The target is a VapC ribonuclease from unclassified Halobacteriales, possibly just one domain of the protein. The site is mostly helical, with a short loop, and mixes aliphatic side chains with polar and charged ones.

Target sequence: MKLLLDTNTLIASISEQNAAAERLLDADHDFCVALLSLMELRTVLTKKKQLEQSRVEQIIDGIAARTDVYALEREDALRAYRRQTDTLLYPIDCLLFSLADGIDAELVTFDTELQDAGAVAPGAVS

Starting nanobody (VHH): QVQLVESGGGLVQVGGSLRLSCVVSGSIESLDLLGWYRQAPGKRREMVADILGYAFTKYAGSVKGRFTISRDNAKKTSYLQMNNVKPEDTGVYYCRLLGRGDYWGQGTQVTVSS

Predicted structure:
């Protein structure tokens, strides 16, 4: 399956011993990451975890080498705008849903609000 | 400083299994990259497997599906489970920790016999 991982799922996969994330990433799927999610992750690692920039670059490069990285396109933003008018989700979350639709991927996240909106929990992926 | 000590190498028959361990004298951080490399005589050291964090694994094509890398940060240990070994798996196996620094073990010999 093609699976779009959000920033929270990336953090759980690299900084926590999480059985669901381990089973997910050990399975034979096409893992995708939004470029925006890598930029968010960079900010978390530098500002919250206070890692040196060279360490953060190694981590980002490692994820990019193991996933397909997608940039948002104009049409993704238009679909996100329409979704935002129908929900109380933050704009970034709407962009992730829109990107997942555009690349024919399932959005996978530990965030329960996003799961309630149609994303898939890491432990629910078959 | 950080020191890495490999163990579990030795003689194994073709098609057999062997588990390598790497004990770290310092600490392993969750964000450290842990790896296993190997070197056959007269060849360059090559990556066998690595793991970024707990879940982002990467394998050399020649070992994918046969070898499994794992980590146990509580025991300060990295593991390489080698299954269905082949003669070309013979070599010295080195563990690596890439984190605040880049550290290598001294190596453990694996010899696959027919």
């Amino acid at each position: 399956m093609k699976l779009l991982l959000d920033t929270n799922t990336l953090i759980a996969s690299i900084s926590e011993q999480n059985a669901a994330a381990e089973r997910l990433l050990d399975a034979d799927h096409d893992f995708c990451v939004a470029l925006l999610s890598l930029m968010e992750l960079r900010t978390v690692l530098t500002k919250k975890k206070q890692l040196e920039q060279s360490r953060v670059e190694q981590i980002i490069d490692g994820i990019a080498a193991r996933t397909d990285v997608y940039a948002l396109e104009r049409e993704d933003a238009l679909r996100a705008y329409r979704r935002q008018t129908d929900t109380l989700l933050y704009p970034i979350d709407c962009l992730l849903f829109s990107l997942a639709d555009g690349i024919d991927a399932e959005l996978v996240t530990f965030d329960t609000e996003l799961q309630d909106a149609g994303a898939v929990a890491p432990g629910a992926v078959s | 400083q950080v020191q890495l000590v490999e163990s579990g190498g030795g003689l194994v028959q073709v098609g057999g299994s062997l588990r390598l361990s790497c004990v770290v004298s310092g600490s392993i951080e969750s964000l450290d990259l842990l790896g296993w490399y190997r070197q056959a005589p007269g060849k360059r050291r090559e990556m066998v497997a690595d793991i970024l964090g707990y879940a982002f694994t990467k394998y050399a094509g020649s070992v994918k599906g046969r070898f499994t890398i794992s980590r146990d940060n509580a025991k300060k240990t990295s593991y390489l489970q080698m299954n269905n070994v082949k003669p070309e798996d013979t070599g010295v196996y080195y563990c690596r920790l890439l984190g605040r620094g880049d550290y290598w073990g001294q190596g453990t010999q694996v010899t696959v016999s027919s």

Residues are numbered sequentially along each chain, without an antibody scheme. All structures and binding effects here are computed, and none is measured. Each variant is built on and compared with the baseline, the best design so far.

## Variant 1: K58G and L98Q

K58G with L98Q is predicted to diminish binding. In the baseline, the binder's Lys58 (CDR2) lies against target Arg66, and its Leu98 (CDR3) against target Gln58. Glycine removes one side chain and glutamine makes the other polar, which may weaken both contacts, but the variant has no reliable pose to check.

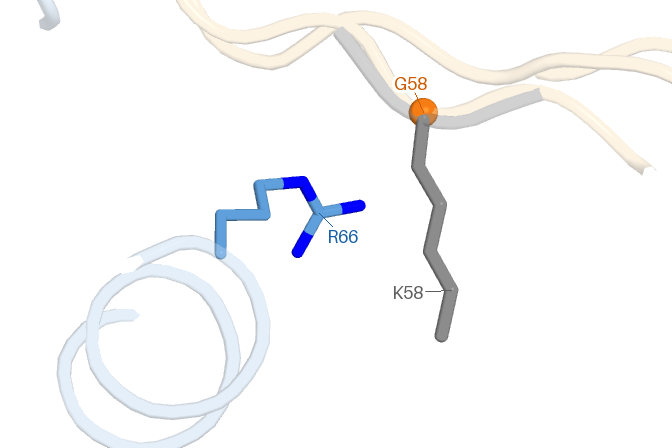
K58G overlaid on the earlier pose near Arg66, with old side chains gray, new ones orange and target residues blue. Here and below, any dashes link polar atoms that lie close in one sampled model; the description keeps to bonds found in a majority of the models.

## Variant 2: L31W

L31W comes out ahead in the prediction and becomes the baseline. In CDR1, Leu31 touches the target's Ile14, Ser15, Leu51 and Ile59, while tryptophan keeps only Leu51 and Ile59. A broad ring plausibly suits this greasy patch, though the contacts alone don't explain the gain.

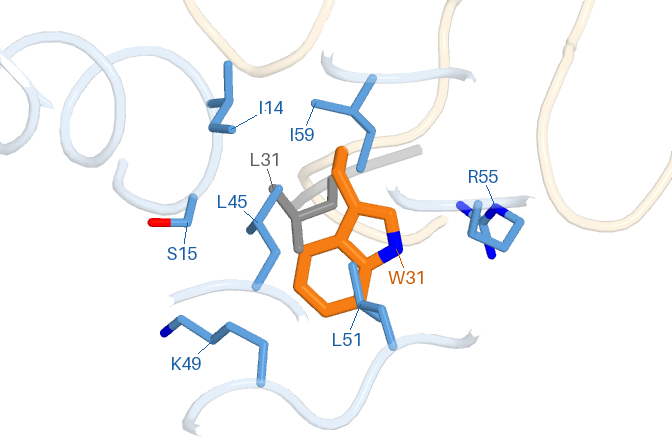
L31W among target Ile14, Ser15, Leu51 and Ile59.

## Variant 3: D32Q and L52Y

D32Q plus L52Y gives a large predicted loss, with no dependable pose. Neutral glutamine cannot keep the salt bridge from binder Asp32 to target Arg55. Tyrosine may also be too bulky where Leu52 of CDR2 meets target Gly62. Either could be responsible.

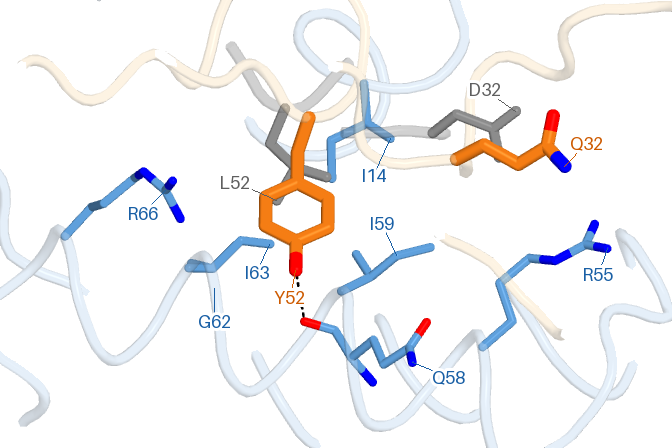
D32Q and L52Y near target Arg55, Ile59 and Gly62.

## Variant 4: D50P and Y59V

D50P with Y59V is far inferior by the score, and its placement is uncertain. The binder's Asp50 gives up a salt bridge to target Arg66, while its Tyr59 only grazes target Asp26 to begin with. Proline might distort the strand leading into CDR2, but the two effects cannot be separated.

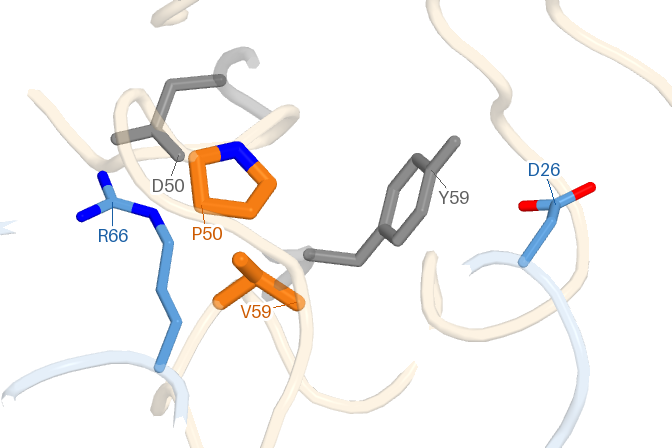
D50P and Y59V overlaid on the earlier pose, with target Asp26 and Arg66.

## Variant 5: L98K and G99K

L98K and G99K together are predicted to bind more weakly. Binder Lys98 only brushes target Gln58, where leucine packs, and Lys99 stays as marginal as glycine. The salt bridge from binder Glu29 to target Arg55 also disappears. Extra positive charge near that arginine is probably unwelcome.

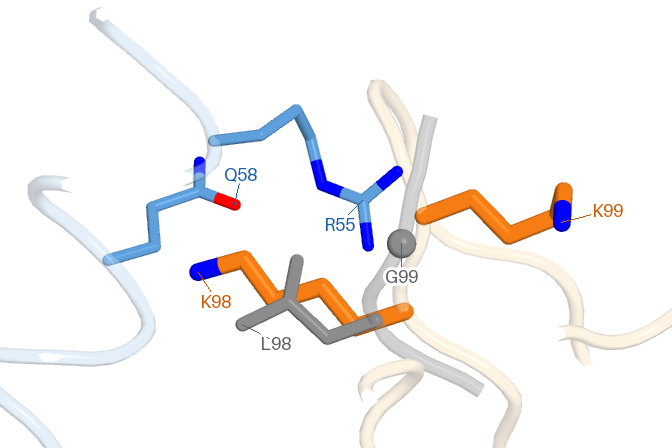
L98K and G99K beside target Arg55 and Gln58.

## Variant 6: G53K and F56R

G53K with F56R falls far behind in the prediction and yields no trustworthy pose. Binder Gly53 skims target Ser13 and Ile14, while Phe56 nestles among target residues including Leu10, Ile14, Leu25 and Ile63. Long, charged side chains likely fit poorly in such nonpolar surroundings.

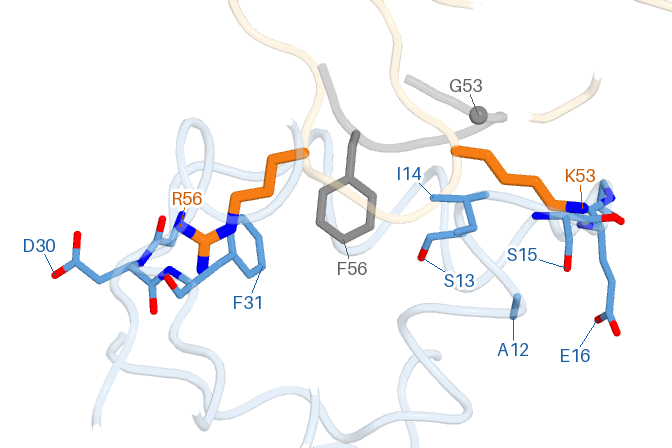
G53K and F56R overlaid on the earlier pose, near target Ser13, Ile14 and Ser15.

## Variant 7: A55Q

A55Q is predicted to boost binding and is carried forward. Ala55 in CDR2 makes a backbone hydrogen bond with target Ser13 and touches Glu22 and Leu25. Glutamine hydrogen-bonds to the backbone of target Ser13 and Glu16, and trades Leu25 for Ala21. Its amide seems well suited to the exposed backbone here.

Elsewhere, binder Trp31 picks up target Ile11, Ile14 and Leu45, although Tyr54 and Phe56 lose some contact.

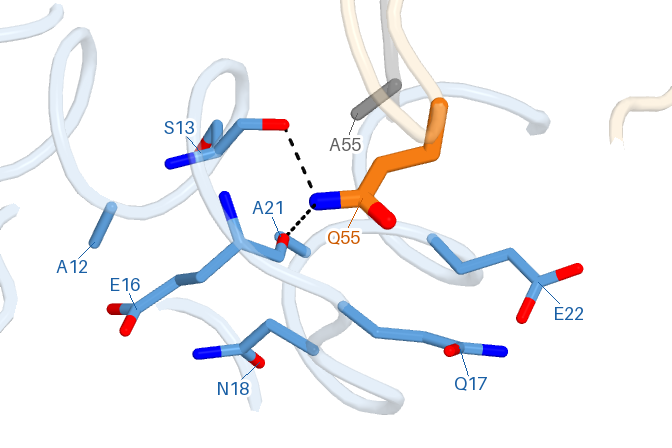
A55Q with target Ser13, Glu16, Ala21 and Glu22.

## Variant 8: S30D and R100Q

S30D plus R100Q is predicted to bind much more weakly, and no pose is convincing. Binder Ser30 rests on target Ser15, where a carboxylate may fit badly. Neutralizing binder Arg100 should ease repulsion from target Arg55, but any such benefit fails to rescue the pair.

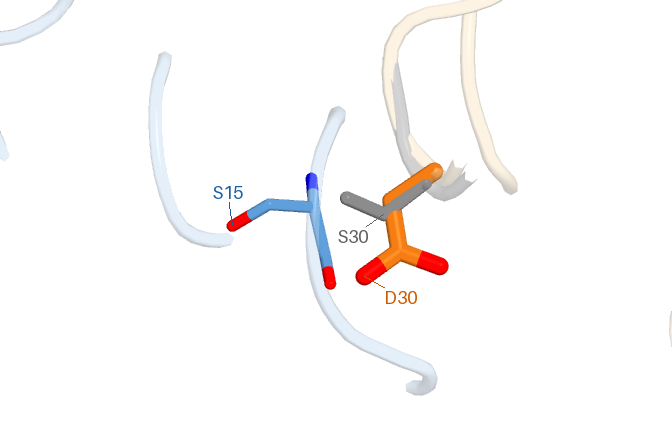
S30D beside target Ser15.

## Variant 9: L98Y

L98Y brings a large predicted loss. Like leucine, the binder's tyrosine packs against target Gln58, and it adds a backbone hydrogen bond there. Binder Gln55 gains contact with target Asn18 and stops packing on Ser13. These small shifts don't account for so steep a drop.

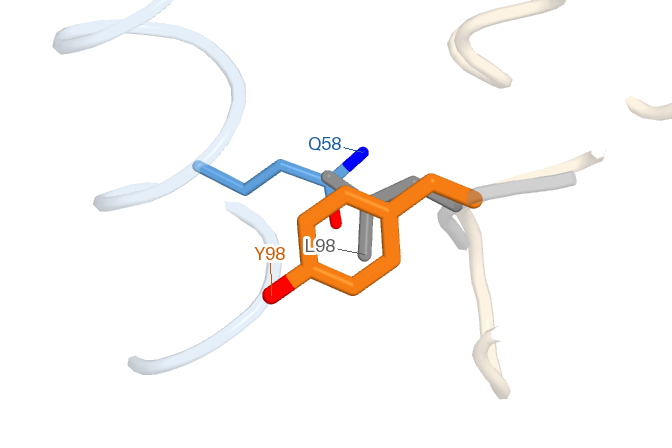
L98Y beside target Gln58.

## Variant 10: Q55V

Q55V comes out far behind in the prediction. Valine still touches target Ser13, Ala21 and Glu22, and adds Leu25, but loses glutamine's hydrogen bonds. Binder Glu29 also loses its salt bridge, and Trp31 slips off target Ile11 and Ile14. This suggests that polar reach matters more here than extra nonpolar contact.

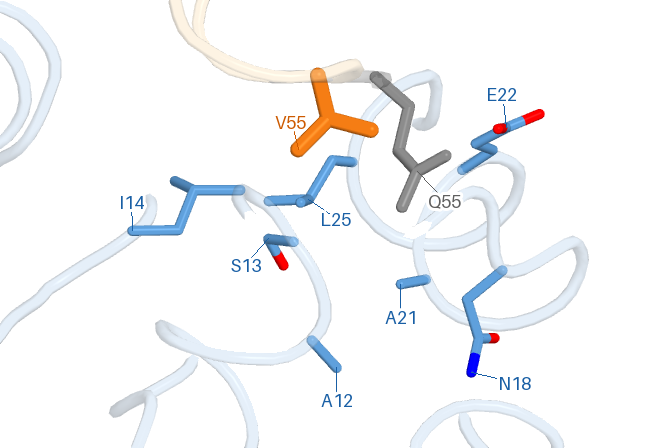
Q55V with target Ser13, Ala21, Glu22 and Leu25.

## Variant 11: D50F and L98Y

D50F with L98Y is superior by the score, and both mutations enter the baseline. Binder position 50 exchanges its salt bridge with target Arg66 for packing on Gly62 and Ala65, whose small size leaves room for a ring. Binder Tyr98 stays on target Gln58 and hydrogen-bonds to Asp61, while binder Thr57 takes over from Phe56 in making a backbone hydrogen bond to Arg66.

Since L98Y alone is a large predicted loss on the same baseline, Phe50 makes the difference, at least alongside Tyr98.

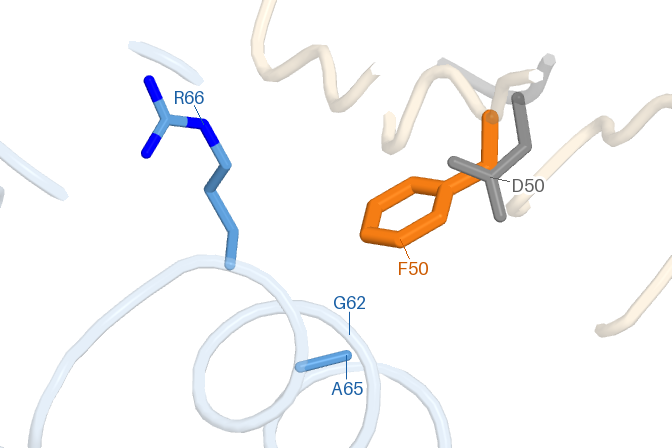
D50F with target Gly62, Ala65 and Arg66.

## Variant 12: F56L and Y98W

F56L plus Y98W is predicted to bind more tightly, so both are kept. Binder Leu56 retains target Ile14 and Arg66 but gives up Leu10, Leu25 and Ile63. Trp98 still covers target Gln58, without the hydrogen bond to Asp61.

Meanwhile binder Leu33, Leu52 and Arg100 gain packing on target Ile59, Ile63 and Arg55, respectively. The interface may be settling more snugly, though neither mutation can be credited alone.

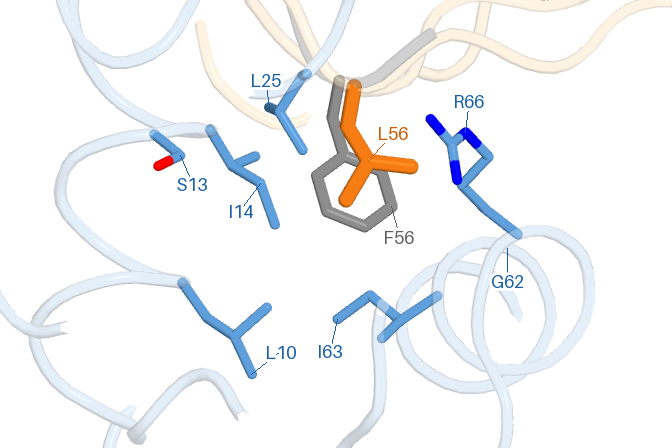
F56L among target Leu10, Ile14, Leu25, Ile63 and Arg66.

## Variant 13: L52V

L52V is predicted to diminish binding sharply, leaving no reliable pose. The binder's Leu52 now spans target Ile14, Ile59 and Ile63. Valine is also hydrophobic, but it is shorter and branches closer to the backbone, so it probably cannot fill the same space.

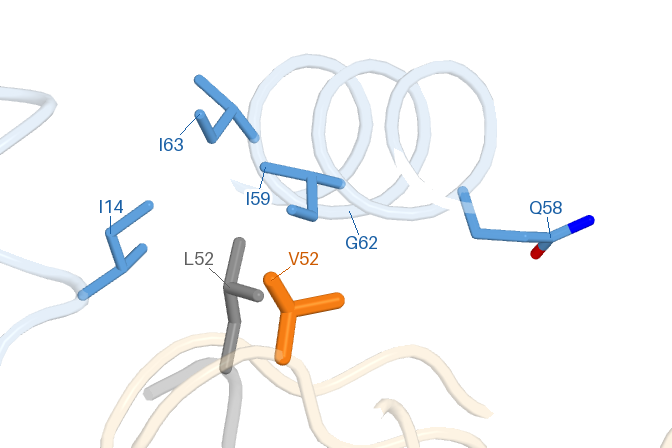
L52V facing target Ile14, Ile59 and Ile63.

## Variant 14: W31F

W31F is far inferior by the score, and the complex cannot be modelled with confidence. Binder Trp31 covers target Ile11, Ile14, Ser15, Leu45 and Ile59. With both leucine and phenylalanine trailing tryptophan, the larger indole ring seems to matter more than aromatic character alone.

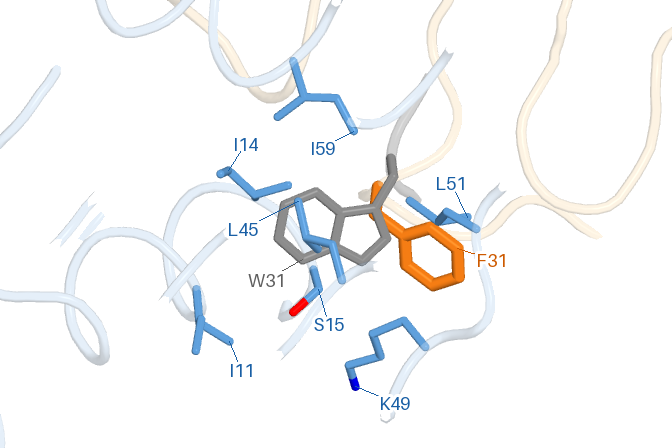
W31F among target Ile11, Ile14, Leu45 and Ile59.

## Variant 15: L34M and R100K

L34M with R100K produces a large predicted loss and an unresolved pose. Binder Leu34 has no consistent target contact, while Arg100 lies against target Arg55 despite their like charges. Lysine may lack arginine's flat packing surface, or methionine may disturb the nanobody's core.

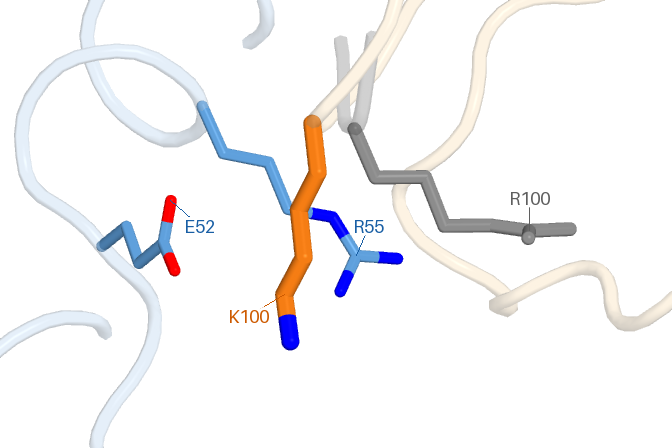
R100K overlaid on the earlier pose, near target Glu52 and Arg55.

## Variant 16: L52S

L52S is predicted to bind much more weakly, with no credible pose. A small, polar serine replaces the binder leucine that contacts target Ile14, Ile59 and Ile63. As with valine, the likely cost is an unfilled hydrophobic space.

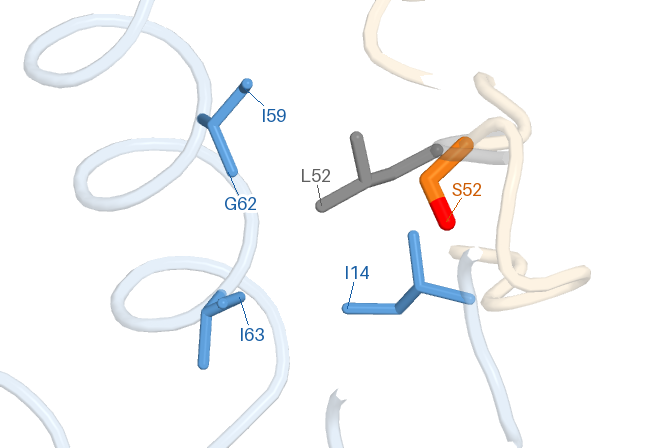
L52S overlaid on the earlier pose, facing target Ile14, Ile59 and Ile63.

## Variant 17: K58R and G99F

K58R plus G99F lands far behind in the prediction and cannot be placed reliably. Binder Lys58 hydrogen-bonds to the backbone of target Ala65 and packs there and on Arg66, while Gly99 just skirts target Arg55 and Gln58. Arginine could upset the first fit, or phenylalanine could crowd CDR3.

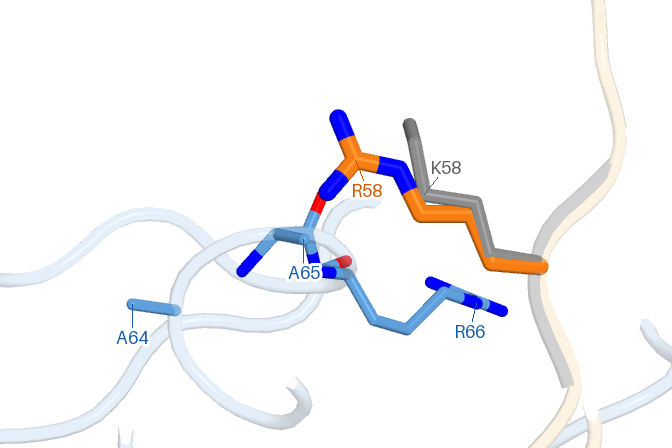
K58R overlaid on the earlier pose, near target Ala65 and Arg66.

## Variant 18: F50M and L52Y

F50M with L52Y gives a large predicted loss, again without a dependable pose. The binder loses its flat ring on target Gly62 and Ala65, and tyrosine replaces the leucine among target Ile14, Ile59 and Ile63. Both variants containing Tyr52 fare badly, which hints at crowding, but neither isolates it.

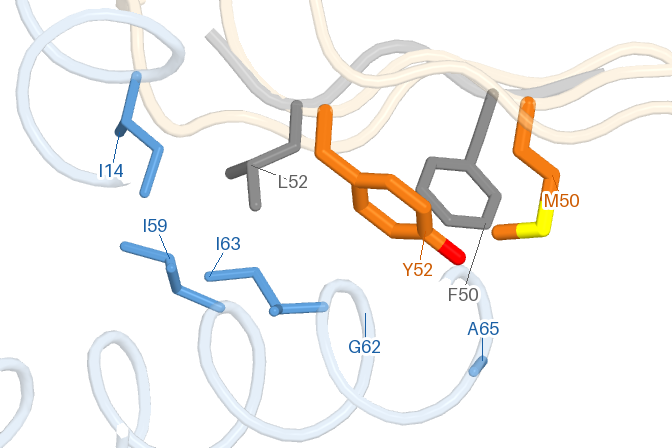
F50M and L52Y near target Ile59, Gly62, Ile63 and Ala65.

## The final design and what the target wants

The overall best is variant 12, which differs from the start by L31W, D50F, A55Q, F56L and L98W. It is predicted to bind much more tightly than the starting nanobody, with a confidently modelled interface.

Final sequence: QVQLVESGGGLVQVGGSLRLSCVVSGSIESWDLLGWYRQAPGKRREMVAFILGYQLTKYAGSVKGRFTISRDNAKKTSYLQMNNVKPEDTGVYYCRLWGRGDYWGQGTQVTVSS

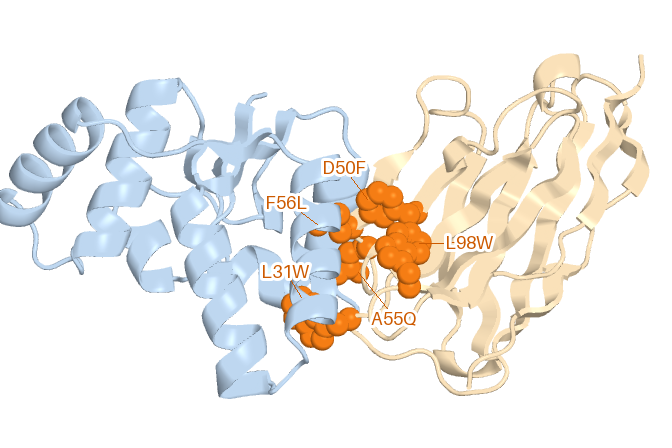
The final complex, with the target pale blue, the binder pale orange and side chains changed from the start as orange spheres.

The predictions favor well-fitted hydrophobic side chains over the target's Ile14, Ile59 and Ile63: tryptophan at binder position 31 and leucine at 52. They also favor glutamine at 55 for hydrogen bonds to the target's backbone. Phenylalanine at 50 suits target Gly62 and Ala65, while Leu56 and Trp98 are supported only as a pair.

Around that core, the modelled interface keeps binder Glu29 and Asp32 paired with target Arg55, Tyr54 along the target's loop, and Lys58 on target Ala65 and Arg66. The predictions argue against smaller side chains at binder positions 31 and 52, valine at 55, and tyrosine at 98 while Asp50 remains. Less certainly, because the mutations come in pairs, they disfavor adding positive charge at 53 and 56 or at 98 and 99.